# Fitting a helical minibinder to the surface of OSCP

A binder for a partly hydrophobic, partly charged surface must cover nonpolar side chains without depriving nearby polar groups of water or bonding partners. The target considered here, the mitochondrial ATP synthase peripheral stalk subunit OSCP of Bos taurus, poses this problem where a helix lies beside a set of strands.

Target sequence: FAKLVRPPVQIYGIEGRYATALYSAASKQNKLEQVEKELLRVGQILKEPKMAASLLNPYVKRSVKVKSLSDMTAKEKFSPLTSNLINLLAENGRLTNTPAVISAFSTMMSVHRGEVPCTVTTASALDEATLTELKTVLKSFLSKGQVLKLEVKIDPSIMGGMIVRIGEKYVDMSAKTKIQKLSRAMREIL

Starting minibinder, 64 residues long: SREAMKEEILVILLMAFNRKMEIKAEIKRNARAGNWREVRRLQRLERRVTRKMERAIKMVRAAN

This is the structural model for those sequences.
């Protein structure tokens, strides 16, 4: 059996099957980044009112939809990998699944890049210098080849401090939690 | 284990970072109040925390 390049994460369902096939083929050709760019462009094009209306209209013949997409892929000069995927989805009547397939492929690319999601919640906005220092601390947790995907949220209800989620690790250093712990300790004294 | 050790160091670094933010807020409050002796004391404390954080980060990176 031929060697297969499997994606770094498994996504089940029809969108996962298409995305897995595309990931494997693109990986073998060292075209992962190119295909990702092309899929993002496909997603933009499919949001255009004319294209969306045409593809979702059940009275448009499948052959006309395939022709329209073929013209699009030729105009954009998409690689055969991207073109074949789009045509296969159209031939199988699954064009409405295209956004889900693109999302699945993007998830595979995120894991492929070693992106580590990180959410930091603070009571007030961080200045640029403080944010840069925080990124340095968070990056020290990452292994070689990993990159930080940071989102900062502002939630005044924590009153101060911060709450950090990085990967599966959760650290709560909020003033809200410190007050709750102090309240519990005070009850033990009383 | 090596991964449990890294997680403990991460928590320590985040606690130190949070403490540093608290110190910066105290510096601002004392500066607005004109309490310059306390500002200088807090600035020295902030520098000490920063140096400890920098050494810890360097150690983690060397272990990677």
């Amino acid at each position: 059996f031929a060697k297969l390049v499997r994606p770094p994460v498994q996504i089940y369902g029809i969108e996962g099957r298409y995305a897995t096939a595309l990931y494997s083929a693109a990986s073998k050709q060292n075209k992962l980044e190119q295909v990702e760019k092309e899929l993002l462009r496909v997603g933009q094009i499919l949001k255009e009112p004319k294209m969306a209306a045409s593809l979702l209209n059940p009275y448009v013949k499948r052959s006309v939809k395939v022709k329209s997409l073929s013209d699009m892929t030729a105009k954009e000069k998409f690689s055969p990998l991207t073109s074949n995927l789009i045509n296969l989805l159209a031939e199988n009547g699954r064009l409405t699944n295209t956004p889900a397939v693109i999302s699945a492929f993007s998830t595979m690319m995120s894991v492929h890049r070693g992106e580590v999601p990180c959410t930091v919640t603070t009571a007030s906005a961080l200045d640029e210098a403080t944010l840069t220092e925080l990124k340095t601390v968070l990056k020290s947790f990452l292994s070689k080849g990993q990159v930080l995907k940071l989102e900062v949220k502002i939630d005044p209800s924590i009153m101060g401090g911060m709450i950090v989620r990085i990967g599966e690790k959760y650290v709560d250093m909020s003033a809200k939690t410190k007050i709750q712990k102090l309240s519990r300790a005070m009850r033990e004294i009383l | 284990s090596r991964e449990a050790m890294k997680e403990e160091i991460l928590v320590i670094l985040l606690m130190a970072f949070n403490r540093k933010m608290e110190i910066k807020a105290e510096i601002k409050r004392n500066a607005r109040a004109g309490n310059w002796r306390e500002v200088r004391r807090l600035q020295r404390l902030e520098r000490r925390v920063t140096r400890k954080m920098e050494r810890a980060i360097k150690m983690v990176r060397a272990a990677n």

All structures and binding outcomes below are predictions, with no experimental measurement behind them. Each round ranks a variant against the best design so far. Mutations always refer to the binder, as do residue numbers up to 64 unless stated otherwise; higher numbers belong to the target.

At the start, the binder's first helix supplies most of the interface. Leu10, Leu13, Phe17 and Met21 follow the target helix from Phe141 to Thr130, while Leu14 lies against the strands and adjoining loops. The second helix touches target Ser140.

## Along the first helix

Round 1 introduces p.Glu22Met, removing a glutamate that forms a salt bridge with target Lys178. In the predictions, the mutation appears to be neutral, and it is not kept. Met22 finds no stable partner, although binder Glu3 now pairs with target Lys169. The original bridge may be worth little, or gains elsewhere may offset its loss.

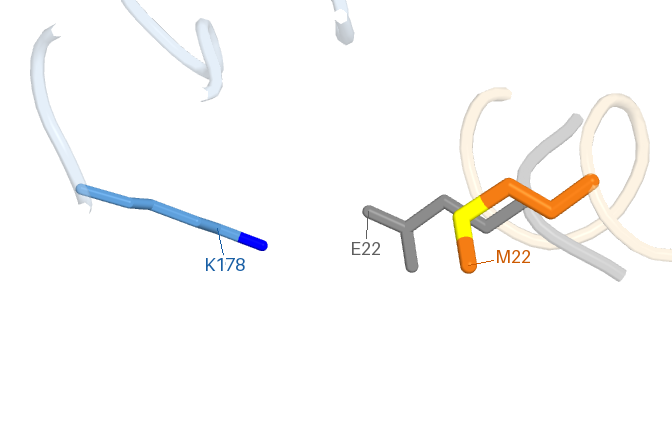
The p.Glu22Met site beside target Lys178, with the old side chain in gray, the new one in orange and target residues in blue. Only one of the repeated predictions is pictured each time, with dashes for its possible hydrogen bonds; only those that persist from model to model count as bonds in the text.

Round 2 applies p.Leu10Phe to a leucine resting on target Phe141. The modelled mutant looks like an improvement and becomes the best design so far. Phe10 keeps that contact and also reaches Leu138 and Ile166, suggesting that the larger ring fills more of the hydrophobic space between the target's helix and strands.

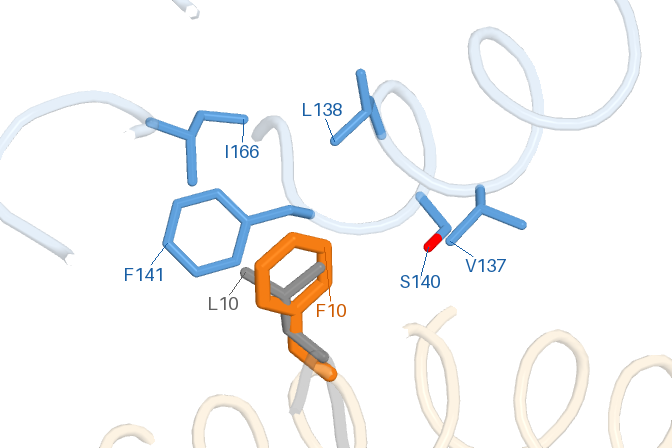
The p.Leu10Phe site with target Val137, Leu138, Ser140, Phe141 and Ile166.

Round 3 tests p.Lys28His farther along the helix, where the lysine has no lasting target contact. The variant is predicted to be an equally effective binder, and Lys28 stays. Histidine also finds no steady partner, which probably explains the indifference, although some contacts shift elsewhere.

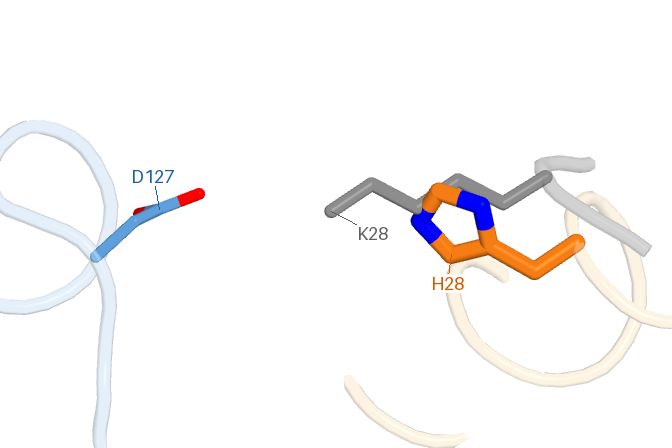
The p.Lys28His site near target Asp127.

Round 4 combines p.Glu7Asp, p.Leu14Phe, p.Lys28Leu and p.Asn64Tyr. Beforehand, Leu14 sits against target Val164, Val171 and Met173, Glu7 grazes Lys169, the terminal Asn64 grazes Leu142, and Lys28 is unengaged. By computation, the combination appears to compromise binding, and it is dropped.

Yet Asp7 pairs with Lys169, Phe14 extends to Leu134, Val137 and Leu138, and Tyr64 lies against Phe141 and hydrogen-bonds to its backbone; Leu28 remains free. These contacts do not explain the decline. Crowding at position 14 is conceivable, but no mutation can be singled out.

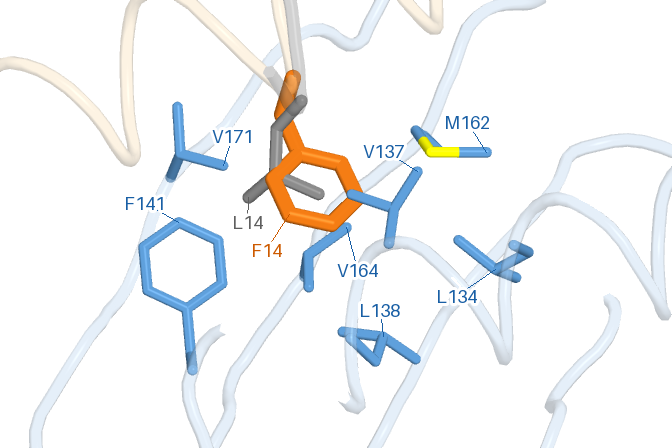
The p.Leu14Phe site among target Leu134, Val137, Leu138, Met162, Val164 and Val171.

## The second helix and the polar flank

Round 5 reverses a charge on the second helix with p.Arg55Glu, at an arginine that does not engage the target. The mutant looks essentially unchanged in predicted binding and is not retained. Glu55 is equally detached, so the charge here probably matters little to the interface.

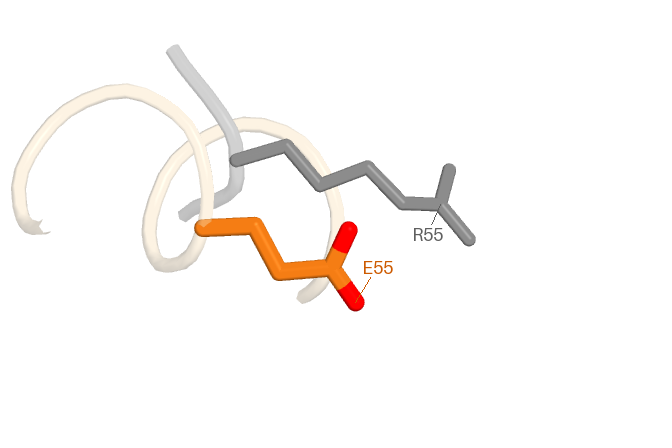
The p.Arg55Glu site, with no target residue near enough to be drawn.

Round 6 brings together p.Glu7Gln, p.Lys20His, p.Lys24His and p.Asn64Leu. Both lysines, on the first helix, form salt bridges with target Glu133, whereas Glu7 and Asn64 only brush Lys169 and Leu142, respectively. The variant is predicted to be a far weaker binder and is discarded. It cannot be placed reliably on the target, so its contacts are unknown. Histidine is shorter than lysine and mostly uncharged at neutral pH, making lost pairing with Glu133 a plausible cause, though the combined mutations leave this unproven.

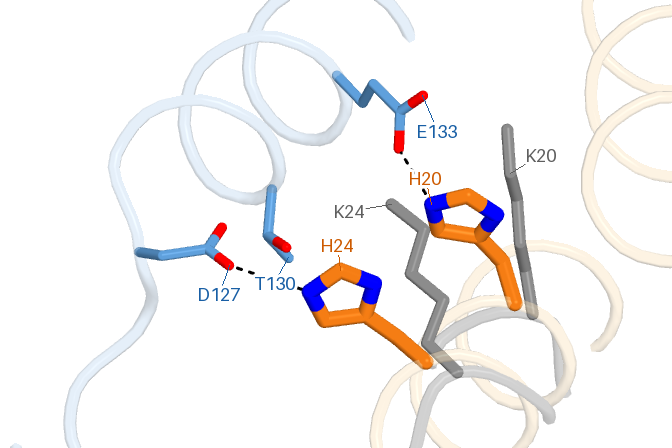
The p.Lys20His and p.Lys24His sites with target Asp127, Thr130 and Glu133.

Round 7 makes p.Met53Val on the second helix, where methionine lightly touches target Val137. According to the calculation, the mutation probably compromises binding, and Met53 stays. Valine makes the same marginal contact, while the first helix gains some contacts and loses that between Met21 and target Thr130. These shifts offer no clear explanation, although β-branched valine generally suits a helix less well than methionine.

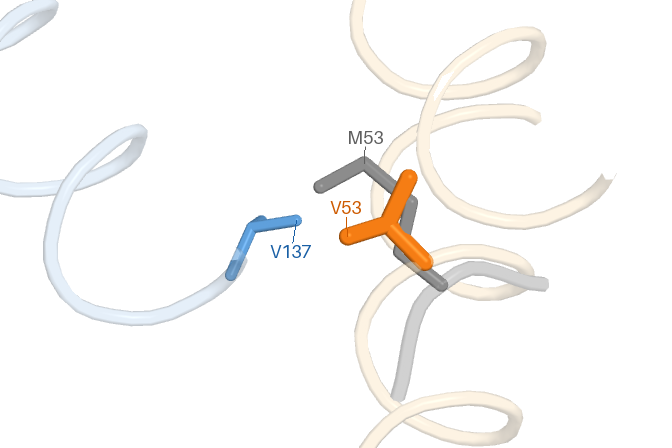
The p.Met53Val site beside target Val137.

## The middle of the binding face

Round 8 introduces p.Asn18Tyr at a first-helix asparagine lying against target Met173. The modelled mutant looks neither better nor worse and is set aside. Tyr18 retains Met173, reaches Gly161 and hydrogen-bonds to the glycine backbone. These target loops seem to have room for a ring without rewarding it.

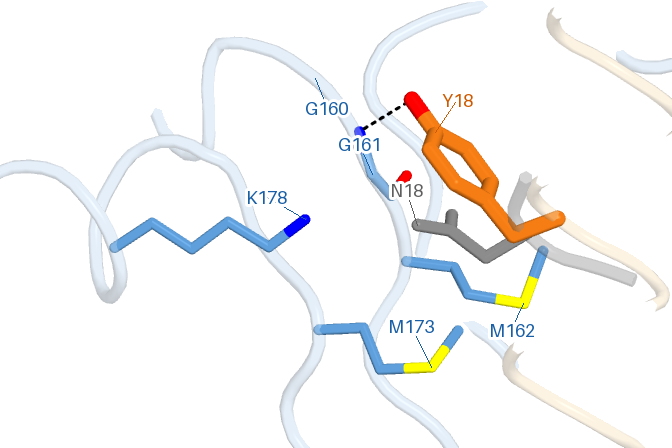
The p.Asn18Tyr site with target Gly160, Gly161, Met162, Met173 and Lys178.

Round 9 tests p.Leu13Trp, replacing a leucine that now only skims target Val137 and Ser140. The variant is computed to be a much weaker binder and is rejected. No dependable bound arrangement emerges. One inference is that a broad, rigid indole cannot fit so close to the target helix, however light the leucine's contacts appear.

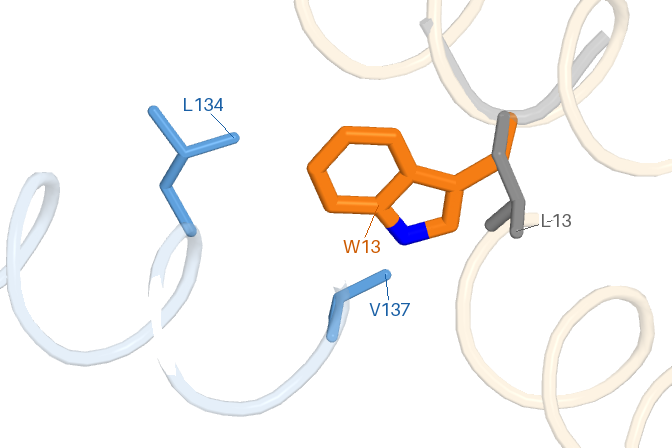
The p.Leu13Trp site with target Leu134 and Val137, the old binder superimposed on the new pose.

Round 10 applies p.Phe17Met to a ring that contacts target Thr130, Glu133, Leu134, Val137 and Met162. In the predictions, the mutation appears to boost binding, and it is carried forward alongside Phe10. Met17 keeps Glu133, Leu134 and Met162, while new hydrogen bonds join Asn18 to the Met162 backbone and Lys24 to Thr130. Removing the rigid ring may let the helix settle more comfortably, even though position 17 itself covers less of the target.

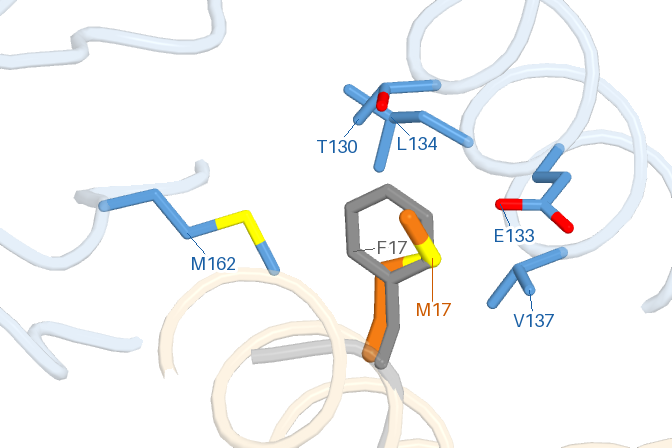
The p.Phe17Met site among target Thr130, Glu133, Leu134, Val137 and Met162.

## The hydrophobic patch and its polar borders

Round 11 combines p.Phe10Leu, p.Val11Asp, p.Leu13Arg and p.Lys24Arg. At this stage Phe10 contacts target Phe141, Ile166 and Lys169, Val11 grazes Val171, and Leu13 rests on Phe141. Lys24 hydrogen-bonds to Thr130 and pairs with Glu133. The mutant looks like an improvement in predicted binding, and all four mutations enter the best design so far.

Leu10 keeps Phe141 and Lys169, Asp11 forms a salt bridge with Lys169, and Arg24 preserves the lysine's interactions. Arg13 lies along Val137 and hydrogen-bonds to Ser140, as suits a flexible chain with a polar tip. Binder Lys6 also engages Phe141 and Ser143. Better polar complementarity may underlie the gain, but the credit belongs to the set, and the result does not show that leucine is preferable at position 10.

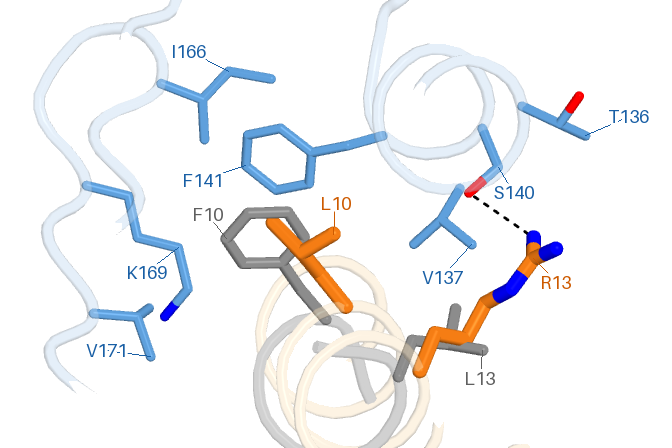
The p.Phe10Leu and p.Leu13Arg sites with target Val137, Ser140, Phe141, Ile166 and Lys169.

Round 12 makes p.Asp11Leu, replacing the aspartate paired with target Lys169. The variant is expected to bind about as well, so Asp11 remains. Leu11 only brushes Val171, while Asn18 gains a hydrogen bond to the target Met173 backbone. The salt bridge therefore seems dispensable, and is unlikely to account alone for the preceding gain.

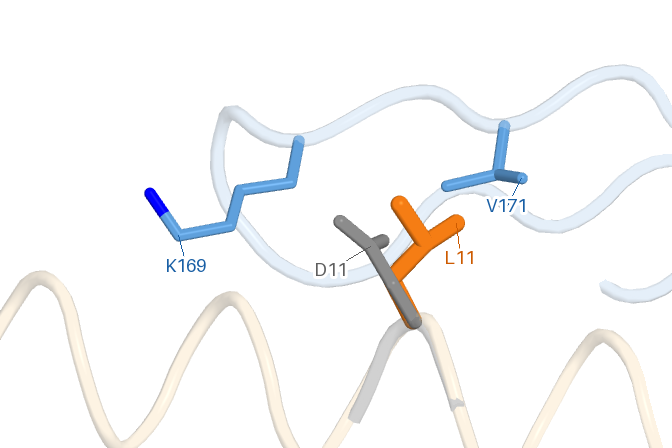
The p.Asp11Leu site beside target Lys169 and Val171.

Round 13 joins p.Arg13Asn, p.Met15Leu, p.Met17Asn and p.Asn18Phe. Of the outgoing residues, Arg13 engages target Val137 and Ser140, Met15 grazes Met173, Met17 contacts Thr130, Glu133 and Met162, and Asn18 touches Met173 and bonds to the Met162 backbone. By computation, the combination appears to compromise binding severely, and it is not kept.

The modelled binder moves to another surface, where Leu15 meets target Phe1 and Leu4, Asn17 bonds to target Asn84, and Phe18 lies among target residues including Ala21, Leu22 and Leu85. Asn13 has no steady partner. Changing so much of the central face at once probably undermines the original fit, and the new contacts are no evidence of a useful site.

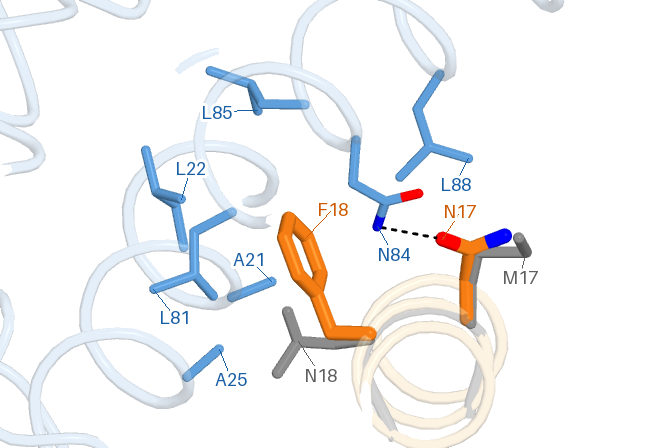
The p.Asn18Phe and p.Met17Asn sites with target residues Ala21, Leu22, Ala25, Leu81, Asn84, Leu85 and Leu88, the old binder superimposed on the new pose.

## Around target Phe141 and Met162

Round 14 tests p.Glu7Gln alone, at a glutamate now resting on target Phe141. The modelled mutant looks level with the best design so far and is not adopted. Gln7 keeps Phe141 and hydrogen-bonds to Lys169, while Lys6 loses its bond to the Phe141 backbone, perhaps an even exchange. This tolerance suggests that the other mutations drive the decline in round 6, although the background differs.

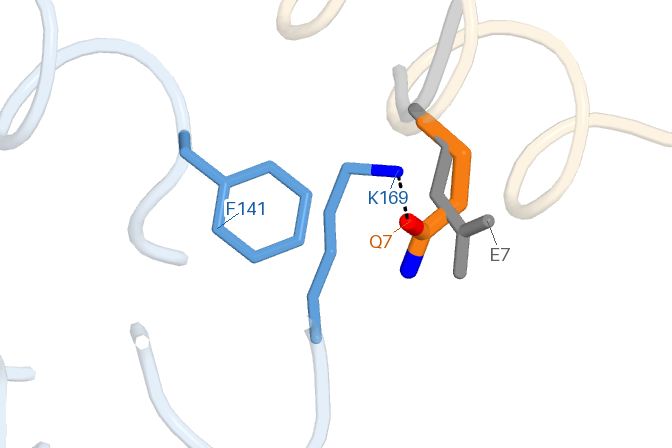
The p.Glu7Gln site with target Phe141 and Lys169.

Round 15 introduces p.Met17Ser, shortening a side chain that contacts target Thr130, Glu133 and Met162. The variant is predicted to be a similarly effective binder, and Met17 stays. Serine makes only glancing contacts, while Met15 settles against target Met173, Asn18 against Met162 and Lys20 against Glu133. Together with round 10, this suggests that shedding the aromatic ring matters more than anything specific to methionine.

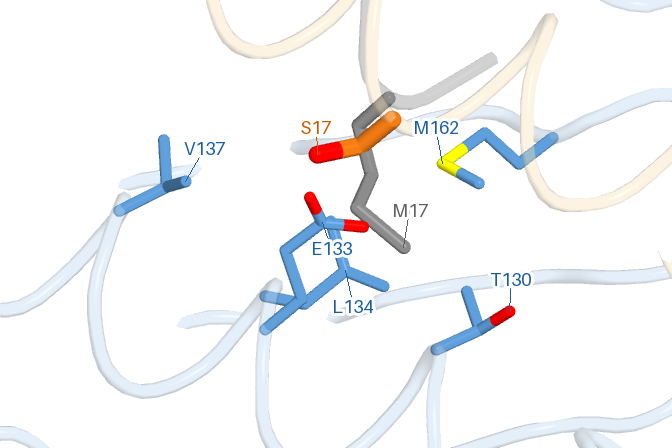
The p.Met17Ser site among target Thr130, Glu133, Leu134, Val137 and Met162.

Round 16 applies p.Asn18Ile to the asparagine that touches target Met173 and hydrogen-bonds to the Met162 backbone. In the calculation, the mutation appears to be neutral, and it is not carried forward. Ile18 lies against Gly161, Met162 and Met173, so nonpolar contact may compensate for the lost hydrogen bond. The earlier tolerance of tyrosine likewise points to an adaptable position.

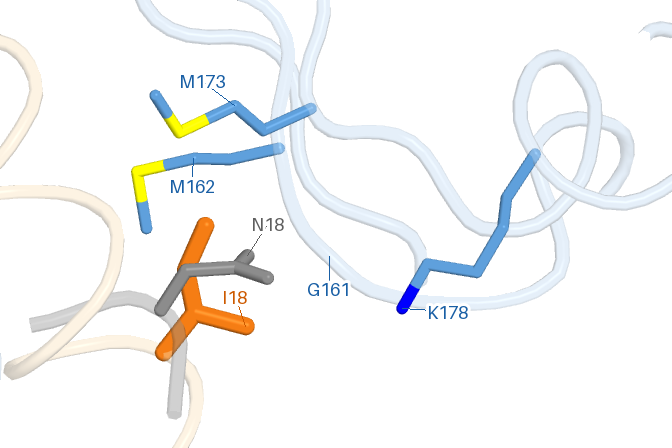
The p.Asn18Ile site with target Gly161, Met162, Met173 and Lys178.

Round 17 makes p.Lys6Met near the start of the first helix, where lysine lies against target Phe141 and hydrogen-bonds to its backbone and to Ser143. The mutant looks no different in predicted binding, and Lys6 is retained. Met6 merely skims Ser140 and Phe141. The lysine's hydrogen bonds probably contribute little net energy, as is common at an edge where water competes.

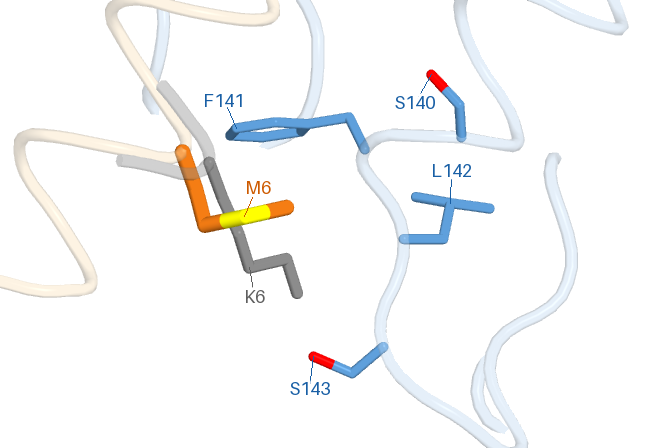
The p.Lys6Met site with target Ser140, Phe141, Leu142 and Ser143.

## The interface as a whole

The best design overall is the variant from round 11: SREAMKEEILDIRLMAMNRKMEIRAEIKRNARAGNWREVRRLQRLERRVTRKMERAIKMVRAAN

It differs from the start by p.Val11Asp, p.Leu13Arg, p.Phe17Met and p.Lys24Arg, position 10 having returned to leucine. Its predicted binding is far better than that of the starting design, and its interface is modelled with moderate confidence.

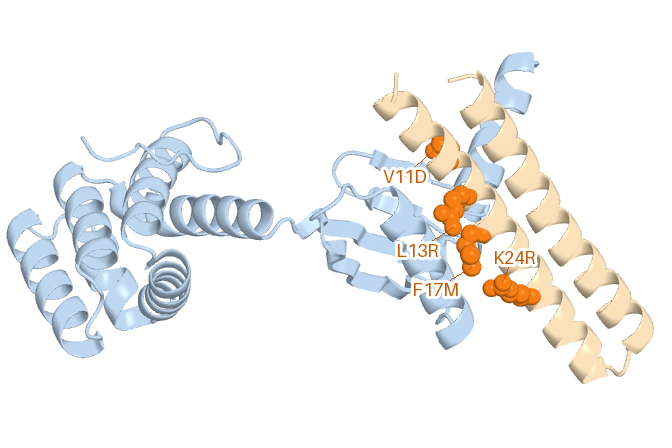
The whole final complex, with the target in pale blue, the binder in pale orange and side chains that differ from the start as orange spheres.

The predictions favor a first helix with a nonpolar stripe bordered by long polar side chains. Position 10 covers target Phe141, with phenylalanine preferred in the only isolated comparison and leucine sufficient in the best design. Leu14 lies against Met162, Val164, Val171 and Met173. At position 17, methionine outranks phenylalanine, and serine does about as well as methionine. Along the borders, the favored arrangement places Arg13 across target Val137 and Ser140 and positive charges at positions 20 and 24 beside Glu133, although the evidence for these comes from combined mutations.

Positions 6, 7, 11, 18, 22, 28 and 55 tolerate the single substitutions tried, even where a salt bridge or hydrogen bond is lost. The predictions argue against tryptophan at position 13, phenylalanine at 17 and probably valine at 53. They also disfavor the combinations that include phenylalanine at 14, put histidine at both 20 and 24, or replace positions 13, 15, 17 and 18 together.